Designing a minibinder against a nucleoid-associated protein

Our target is a nucleoid-associated protein from the Patescibacteria group, possibly just one domain of it.

Target sequence: MANPLKMLGNMGNMMKLQQQAQAVQKELEKEEFTVEQGRIKVIITGAQKVVTVQVDGTDVPELTAAINSAIQMSQQAAAAKLQEVSKQLGLG

The site is mostly helical, running along the target's N-terminal stretch and its C-terminal helix, with a few strand and loop residues alongside. The binder has 71 residues and forms two helices.

Starting binder: SRRYRLSRRLRRRVRRLKRRMLRQYRIIQRDLAEIEADGDPDDAELARQAREDIREAARQLGKLANILAAN

Co-folded model of the target and the binder:
């Protein structure tokens, strides 16, 4: 017989971990890193958000937007993969 | 290739949180599967809430995994 009170307690534990993860992610957003390779300069946060991409000192905002979209797609794919694996295990 | 680097403290904390969240995620998935298999209508709202929480947890886990892979 399923135990909904146990699941509710475990959901509360997850909520606390998510709050800690959100706090760490906000701390990571405050850190910026500069990478320069040849004519290219990239500034990115610790939370994997590209702030600026420059070529020969000139901002290329279209490139910044495209890279951030690709990063978001990668994160969504990882989430979908996790749900796919978990659903397979749940079929038991 | 050149990659940015987080402090060891932040990277270790992210790794620990990801590991603990993944463990809790799997426990909730198992609990939810049992509740859904029983099909008790009194648990339907709880099951819906758990599915929403699991989707959000998976999204956050994806973000943490990508941060660790980049560092």
């Amino acid at each position: 017989m399923a135990n909904p009170l146990k699941m509710l307690g475990n959901m509360g534990n997850m909520m606390k971990l998510q709050q800690q993860a959100q706090a760490v992610q906000k701390e990571l957003e405050k850190e910026e890193f500069t990478v320069e390779q040849g004519r290219i300069k990239v500034i990115i946060t610790g939370a994997q958000k590209v702030v600026t991409v420059q070529v020969d000192g000139t901002d290329v905002p279209e490139l910044t937007a495209a890279i951030n979209s690709a990063i978001q797609m990668s994160q969504q794919a990882a989430a979908a993969k996790l749900q796919e694996v978990s659903k397979q295990l749940g079929l038991g | 290739s050149r990659r940015y680097r987080l402090s060891r403290r932040l990277r270790r904390r992210v790794r620990r949180l990801k590991r603990r969240m993944l463990r809790q995620y799997r426990i909730i998935q198992r609990d939810l599967a049992e509740i859904e298999a029983d099909g008790d209508p009194d648990d339907a709202e709880l099951a819906r809430q758990a599915r929403e929480d699991i989707r959000e947890a998976a999204r956050q886990l994806g973000k943490l995994a990508n941060i660790l892979a980049a560092n």

Every structure and binding effect here is computed, and none has been tested by experiment. Each round makes its swaps on the best design so far and is judged against it. Residues belong to the binder unless I assign them to the target.

We begin with Y4F/A70H. Y4, in the binder's opening loop, rests on target F33 and I44, while A70 in the second helix grazes target Q48. The predicted effect is neutral. F4 only brushes target F33 and H70 settles against target Q48, so a loss at one end may offset a gain at the other.

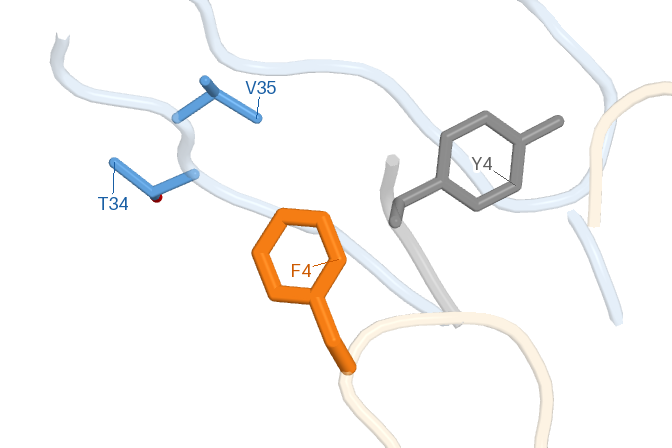
Y4F near target T34 and V35, with the old binder laid onto the new pose, the old side chain gray, the new one orange and target residues blue. The close-ups each come from a single predicted structure, whose polar contacts are dashed; the description keeps to bonds found in a majority of the models.

Round two is R20Y/Y25S/A33S, all in the first helix. R20 lies against target L17, Y25 covers target L82 and S86, and A33 has no steady partner. Predicted binding is far weaker, and the variant cannot be placed reliably on the target. Trading an aromatic ring for little serine could uncover a hydrophobic patch, but no single swap can be blamed.

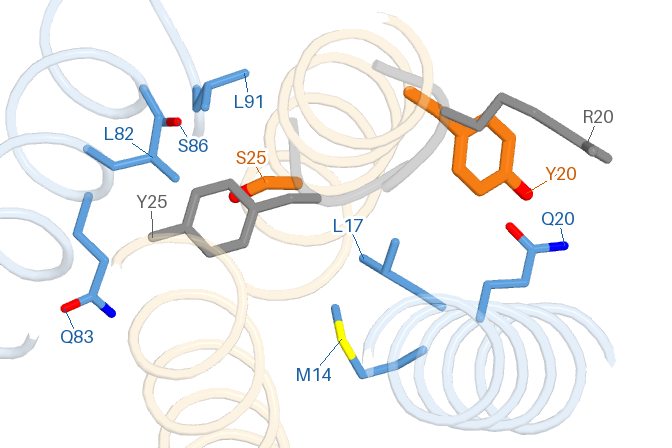
Y25S and R20Y, with target residues including L17, L82 and S86.

Next comes R5Y/Q29L. R5 in the loop skims target F33, and Q29 in the first helix skims target S86 and K87. The predicted effect is strongly negative. No trustworthy pose emerges, and such faint original contacts do not explain why.

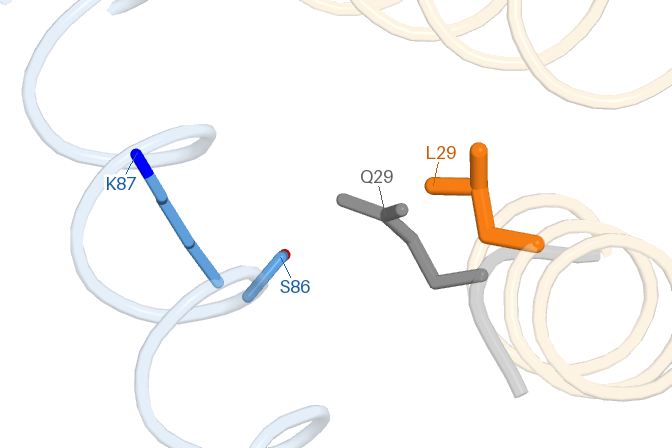
Q29L by target S86 and K87, with the variant laid onto the earlier design's pose.

In round four we have D31E/R55N. D31, in the first helix, touches target M7 and hydrogen-bonds to target N10, while R55 in the second hardly reaches target Q83. The pair is predicted to be neutral. E31 keeps both contacts and reaches target K6, and N55 bonds to target Q83, but some packing elsewhere slips. Either acid seems acceptable at 31.

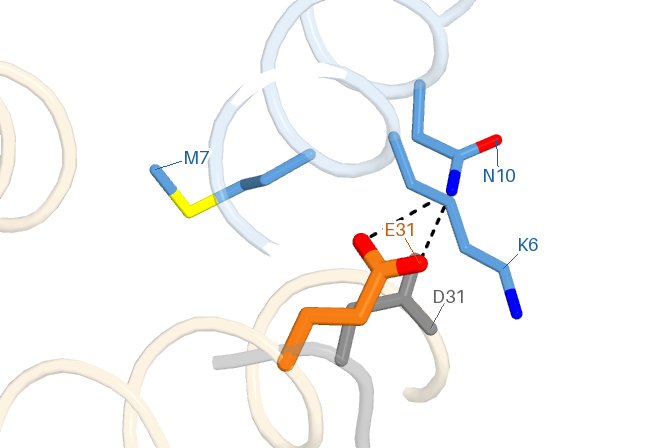
D31E with target K6, M7 and N10.

Round five tries R2Q/I67H. R2 grazes target V35. I67, late in the second helix, packs against target L28 and Q48, and its backbone hydrogen-bonds to the latter. This variant comes out far behind in the prediction. Q2 has no steady contact, and H67 keeps only target L28. A polar ring may be a poor substitute for isoleucine here.

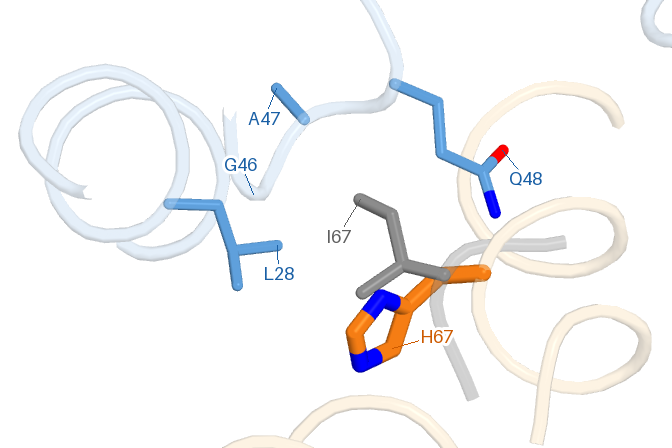
I67H with target L28, G46, A47 and Q48.

Now take R20N/R59Y/L64V. R20 sits on target L17. In the second helix, R59 brushes target A79, and L64 brushes target A21 and Q25. Predicted binding is weaker. Y59 finds target Q75 and Q76, and the other two keep their partners, but L10, L17 and M21 each lose a contact. Looser packing along the first helix may be the cost.

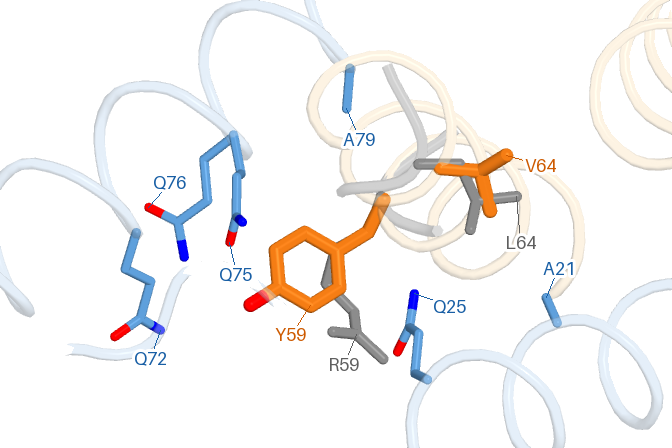
R59Y and L64V, with target residues including A21, Q25, Q75 and Q76.

Round seven is R13Y/R20L, where the first-helix arginines lie on target V24 and L17 respectively. The swaps are predicted to be deleterious. Both contacts survive, and Y13 adds a hydrogen bond to target Q20, yet L10 leaves target E27 and L17 leaves target V24. Every variant replacing R20 has fared worse, though always with other swaps present.

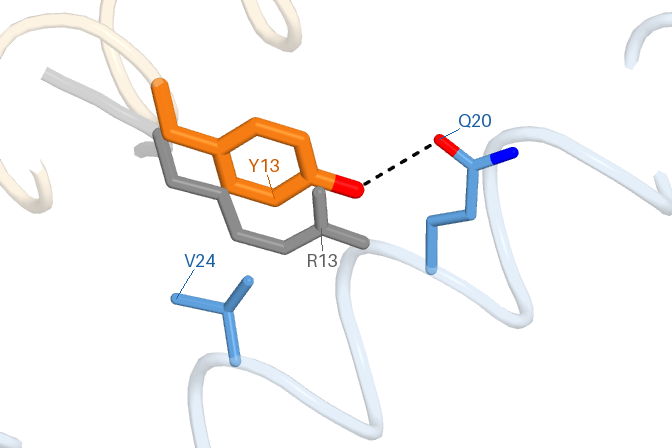
R13Y with target Q20 and V24.

Then we have V14M/I67H. V14, in the first helix, just reaches target V24 and L28, and I67 holds target L28 and Q48. Predicted binding is much weaker. M14 packs on target V24, and H67 touches target L28, A47 and Q48, but the backbone hydrogen bond is again missing. Two large losses with different companions make I67H the likely cause.

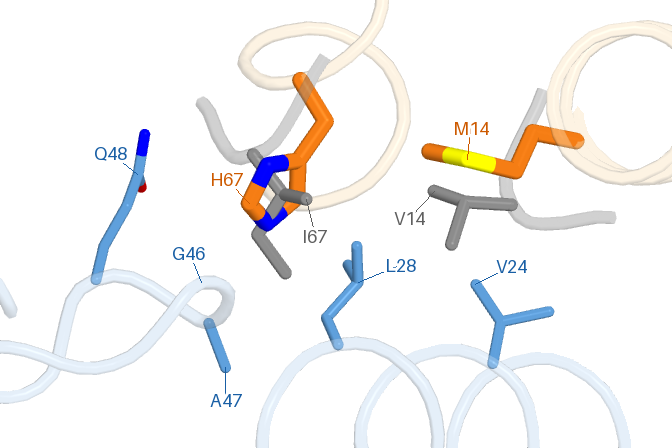
I67H and V14M with target V24, L28, G46, A47 and Q48.

Round nine changes the far end of the first helix with I27K/I35A/D38E. I27 touches target N10, I35 covers target A2, P4 and M7, and D38 bonds to the backbone of target A2. The prediction hardly moves. K27 keeps its partner, while A35 and E38 shift to target M1. The target's N-terminus may be flexible enough to adapt.

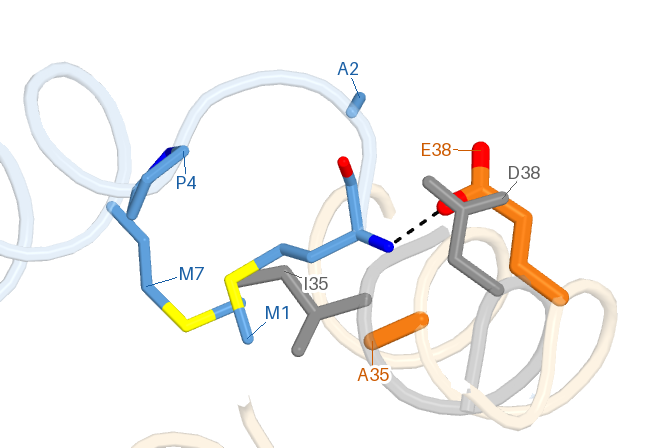
I35A and D38E with target M1, A2, P4 and M7.

Round ten brings Y25H/N66W. Y25 lies on target L82 and S86. N66, in the second helix, bonds to target S74, touches target Q75 and makes a backbone hydrogen bond to target Q48. The predicted effect is negative. H25 makes only glancing contact, and W66 adds packing, including on target I71, but loses the backbone bond. Either loss could outweigh the extra surface.

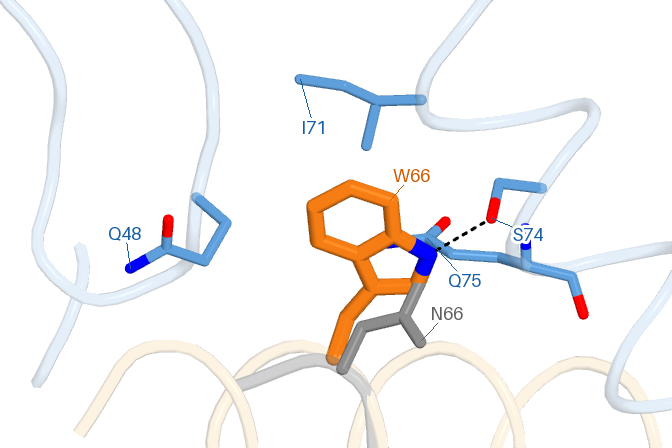
N66W with target Q48, I71, S74 and Q75.

Next is D53L/K63F, in the second helix. D53 grazes target M11 and Q18, and K63 rests on target Q75. Predicted binding is about the same. L53 packs on target M11 and M14, and F63 turns toward target Q25, L28 and A47. D43 and A50 lose contacts, which may cancel the benefit of this hydrophobic packing.

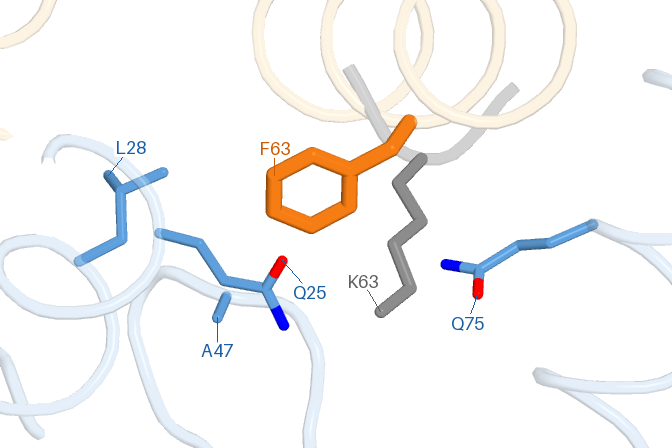
K63F with target Q25, L28, A47 and Q75.

Round twelve is L17V/L32V/N66S. In the first helix, L17 touches target Q20 and V24, and L32 touches target M7. N66 reaches target Q48, S74 and Q75. Predicted binding is stronger, and all three swaps carry forward. V17 sits on target Q20 and A21, V32 keeps target M7, and S66 bonds to target Q48 through both backbone and side chain. L6, V14 and L46 also gain contacts, so smaller side chains may let the helices seat better.

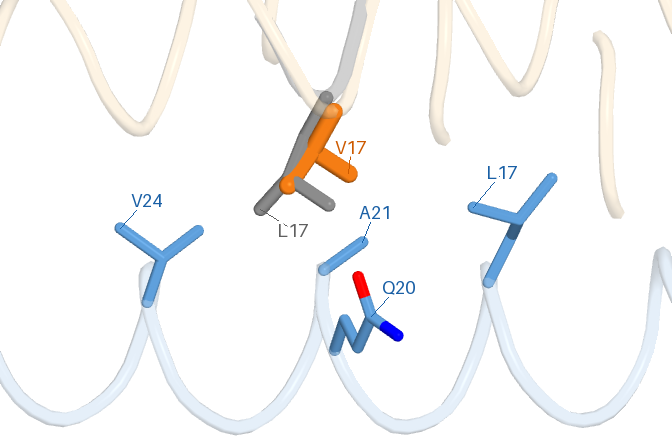
L17V with target L17, Q20, A21 and V24.

On that design we try Q29R/R59Q. Q29 now lies against target S86, and R59 skims target A79. The pair comes out ahead in the prediction and is kept. R29 hydrogen-bonds to the backbone of target Q83 and G92 and packs on target S86 and L91, while R26 and R51 also engage this tail. Q59 stays marginal. Arginine's reach and its hydrogen-bond donors plausibly secure the target's C-terminus, although the swap is not tested alone.

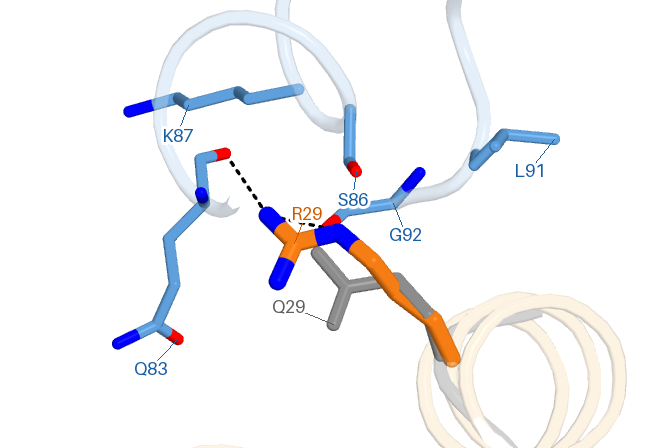
Q29R with target Q83, S86, K87, L91 and G92.

Round fourteen is I28L/G62A. I28, in the first helix, contacts target N10, M11 and M14, and G62 in the second scarcely meets target Q75 and A78. The predicted effect is positive, making this the best design so far. L28 keeps target N10 and M11, and A62 nestles against target A78 and A79. Y25 gains a hydrogen bond to target S86, and D31 a salt bridge to target K6. Alanine may fill a small gap while steadying the helix, and leucine also favors helices.

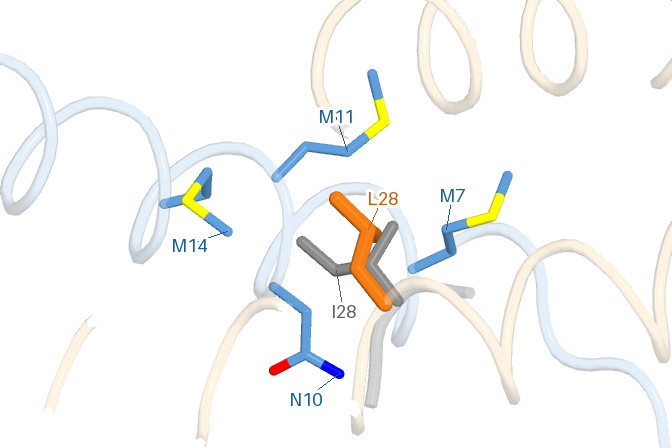
I28L with target M7, N10, M11 and M14.

Now consider L6E/E34K/D38L. L6, in the loop, packs against target L28, E31 and F33, while E34 and D38 touch target A2. The result is neutral in the prediction. L38 keeps its contact, E6 loses steady contact and K34 sits near the like charge of target K6. A new salt bridge from R11 to target E31 may help compensate.

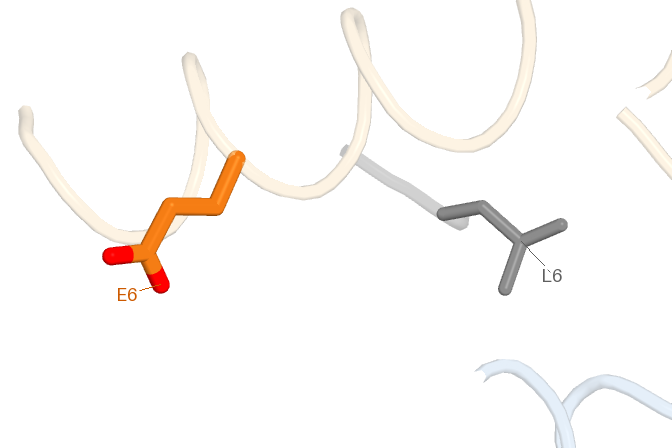
L6E, with the old binder laid onto the new pose and no target residue close enough to draw.

Round sixteen, V32L/A62G/S66N, restores three starting residues. V32 touches target M7, A62 sits on target A78 and A79, and S66 bonds to target Q48. Predicted binding is weaker. L32 keeps its partner, G62 makes only faint contact and N66 turns its side chain back to target S74 and Q75. Y25 also leaves target S86. This supports the three earlier swaps as a group without separating them.

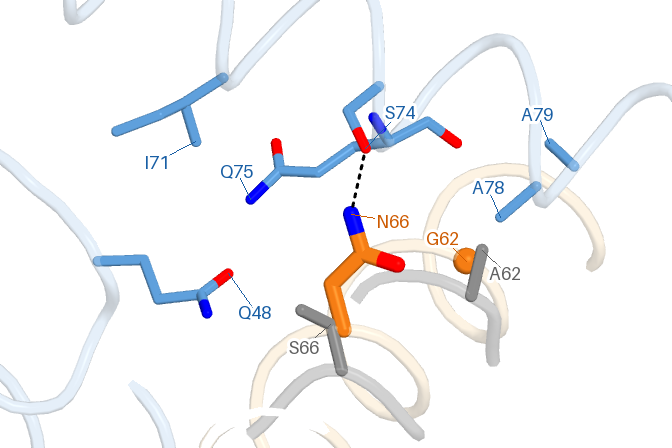
S66N and A62G, with target residues including Q48, S74, A78 and A79.

Round seventeen is D31W/Q60G. D31 pairs with target K6, touches target M7 and bonds to target N10, while Q60 in the second helix rests on target Q18. The variant comes out behind in the prediction. W31 spreads over target A2, N3, K6 and M7 but forms neither polar link, and G60 loses steady contact. The missing acid could be responsible, as could a glycine loosening the helix.

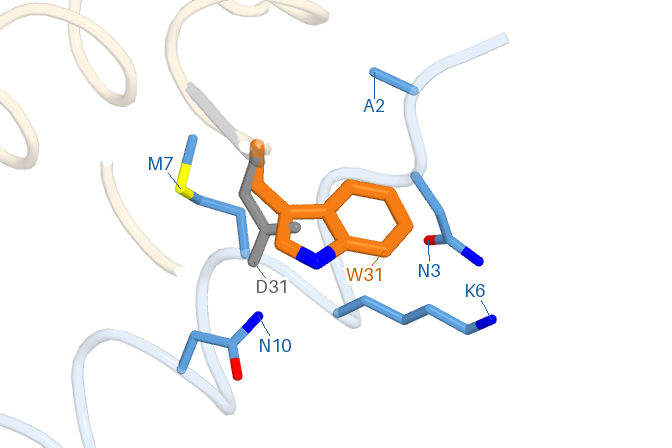
D31W with target A2, N3, K6, M7 and N10.

Next we have Q24E/E34L/A58G. Q24, midway along the first helix, hydrogen-bonds to target N10 and packs on target N13, M14 and L17. E34 touches target A2, and A58 touches target Q83. The swaps are predicted to be neutral. L34 keeps its contact, but E24 loses the hydrogen bonds and G58 makes only light contact. The contacts do not explain this tolerance.

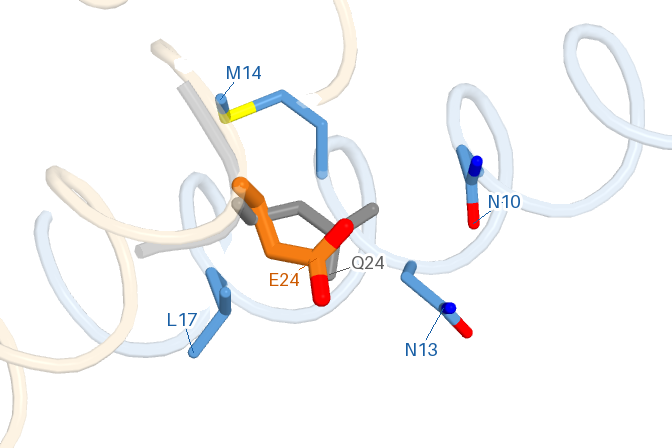
Q24E with target N10, N13, M14 and L17.

Round nineteen is D38E/R55E. D38 touches target A2, and R55 skims target Q83. Predicted binding is essentially unchanged. E38 adds a hydrogen bond to the backbone of target A2, and E55 remains marginal. Both positions probably lie too near the edge to matter much.

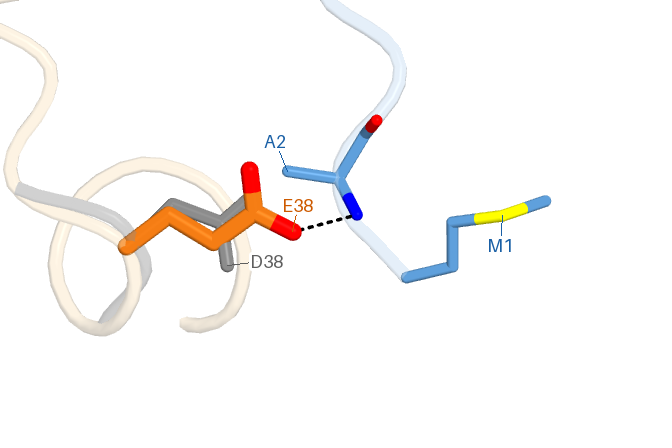
D38E with target M1 and A2.

The best design overall is the one from round fourteen, carrying L17V/I28L/Q29R/L32V/R59Q/G62A/N66S. Its modeled interface is confident, and its predicted binding is far stronger than the starting design's.

Final binder: SRRYRLSRRLRRRVRRVKRRMLRQYRILRRDVAEIEADGDPDDAELARQAREDIREAAQQLAKLASILAAN

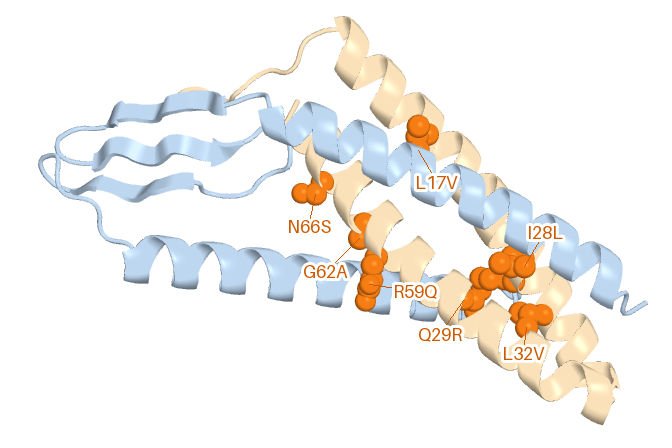
The final complex, with the target pale blue, the binder pale orange and side chains that differ from the start as orange spheres.

So what does this target want? Bearing in mind that the swaps come in groups, the predictions favor aliphatic side chains of modest size: V17 against target Q20 and A21, L28 and V32 on target M11 and M7, and A62 against target A78 and A79. They favor I67 on target L28, with S66 beside it and both bonding to target Q48. Along the target's C-terminal stretch they favor the ring of Y25 and the long, hydrogen-bonding R29. An acid at 31 suits target K6 and N10, and R20 is worth keeping on target L17.

The predictions argue most clearly against histidine at 67, and more tentatively against serine or histidine at 25, tryptophan at 31 or 66, and glycine at 60 or 62. Positions 34, 38 and 55 look forgiving. Extra bulk brings no predicted gain in itself, and the favored designs combine compact packing with well-placed polar bonds.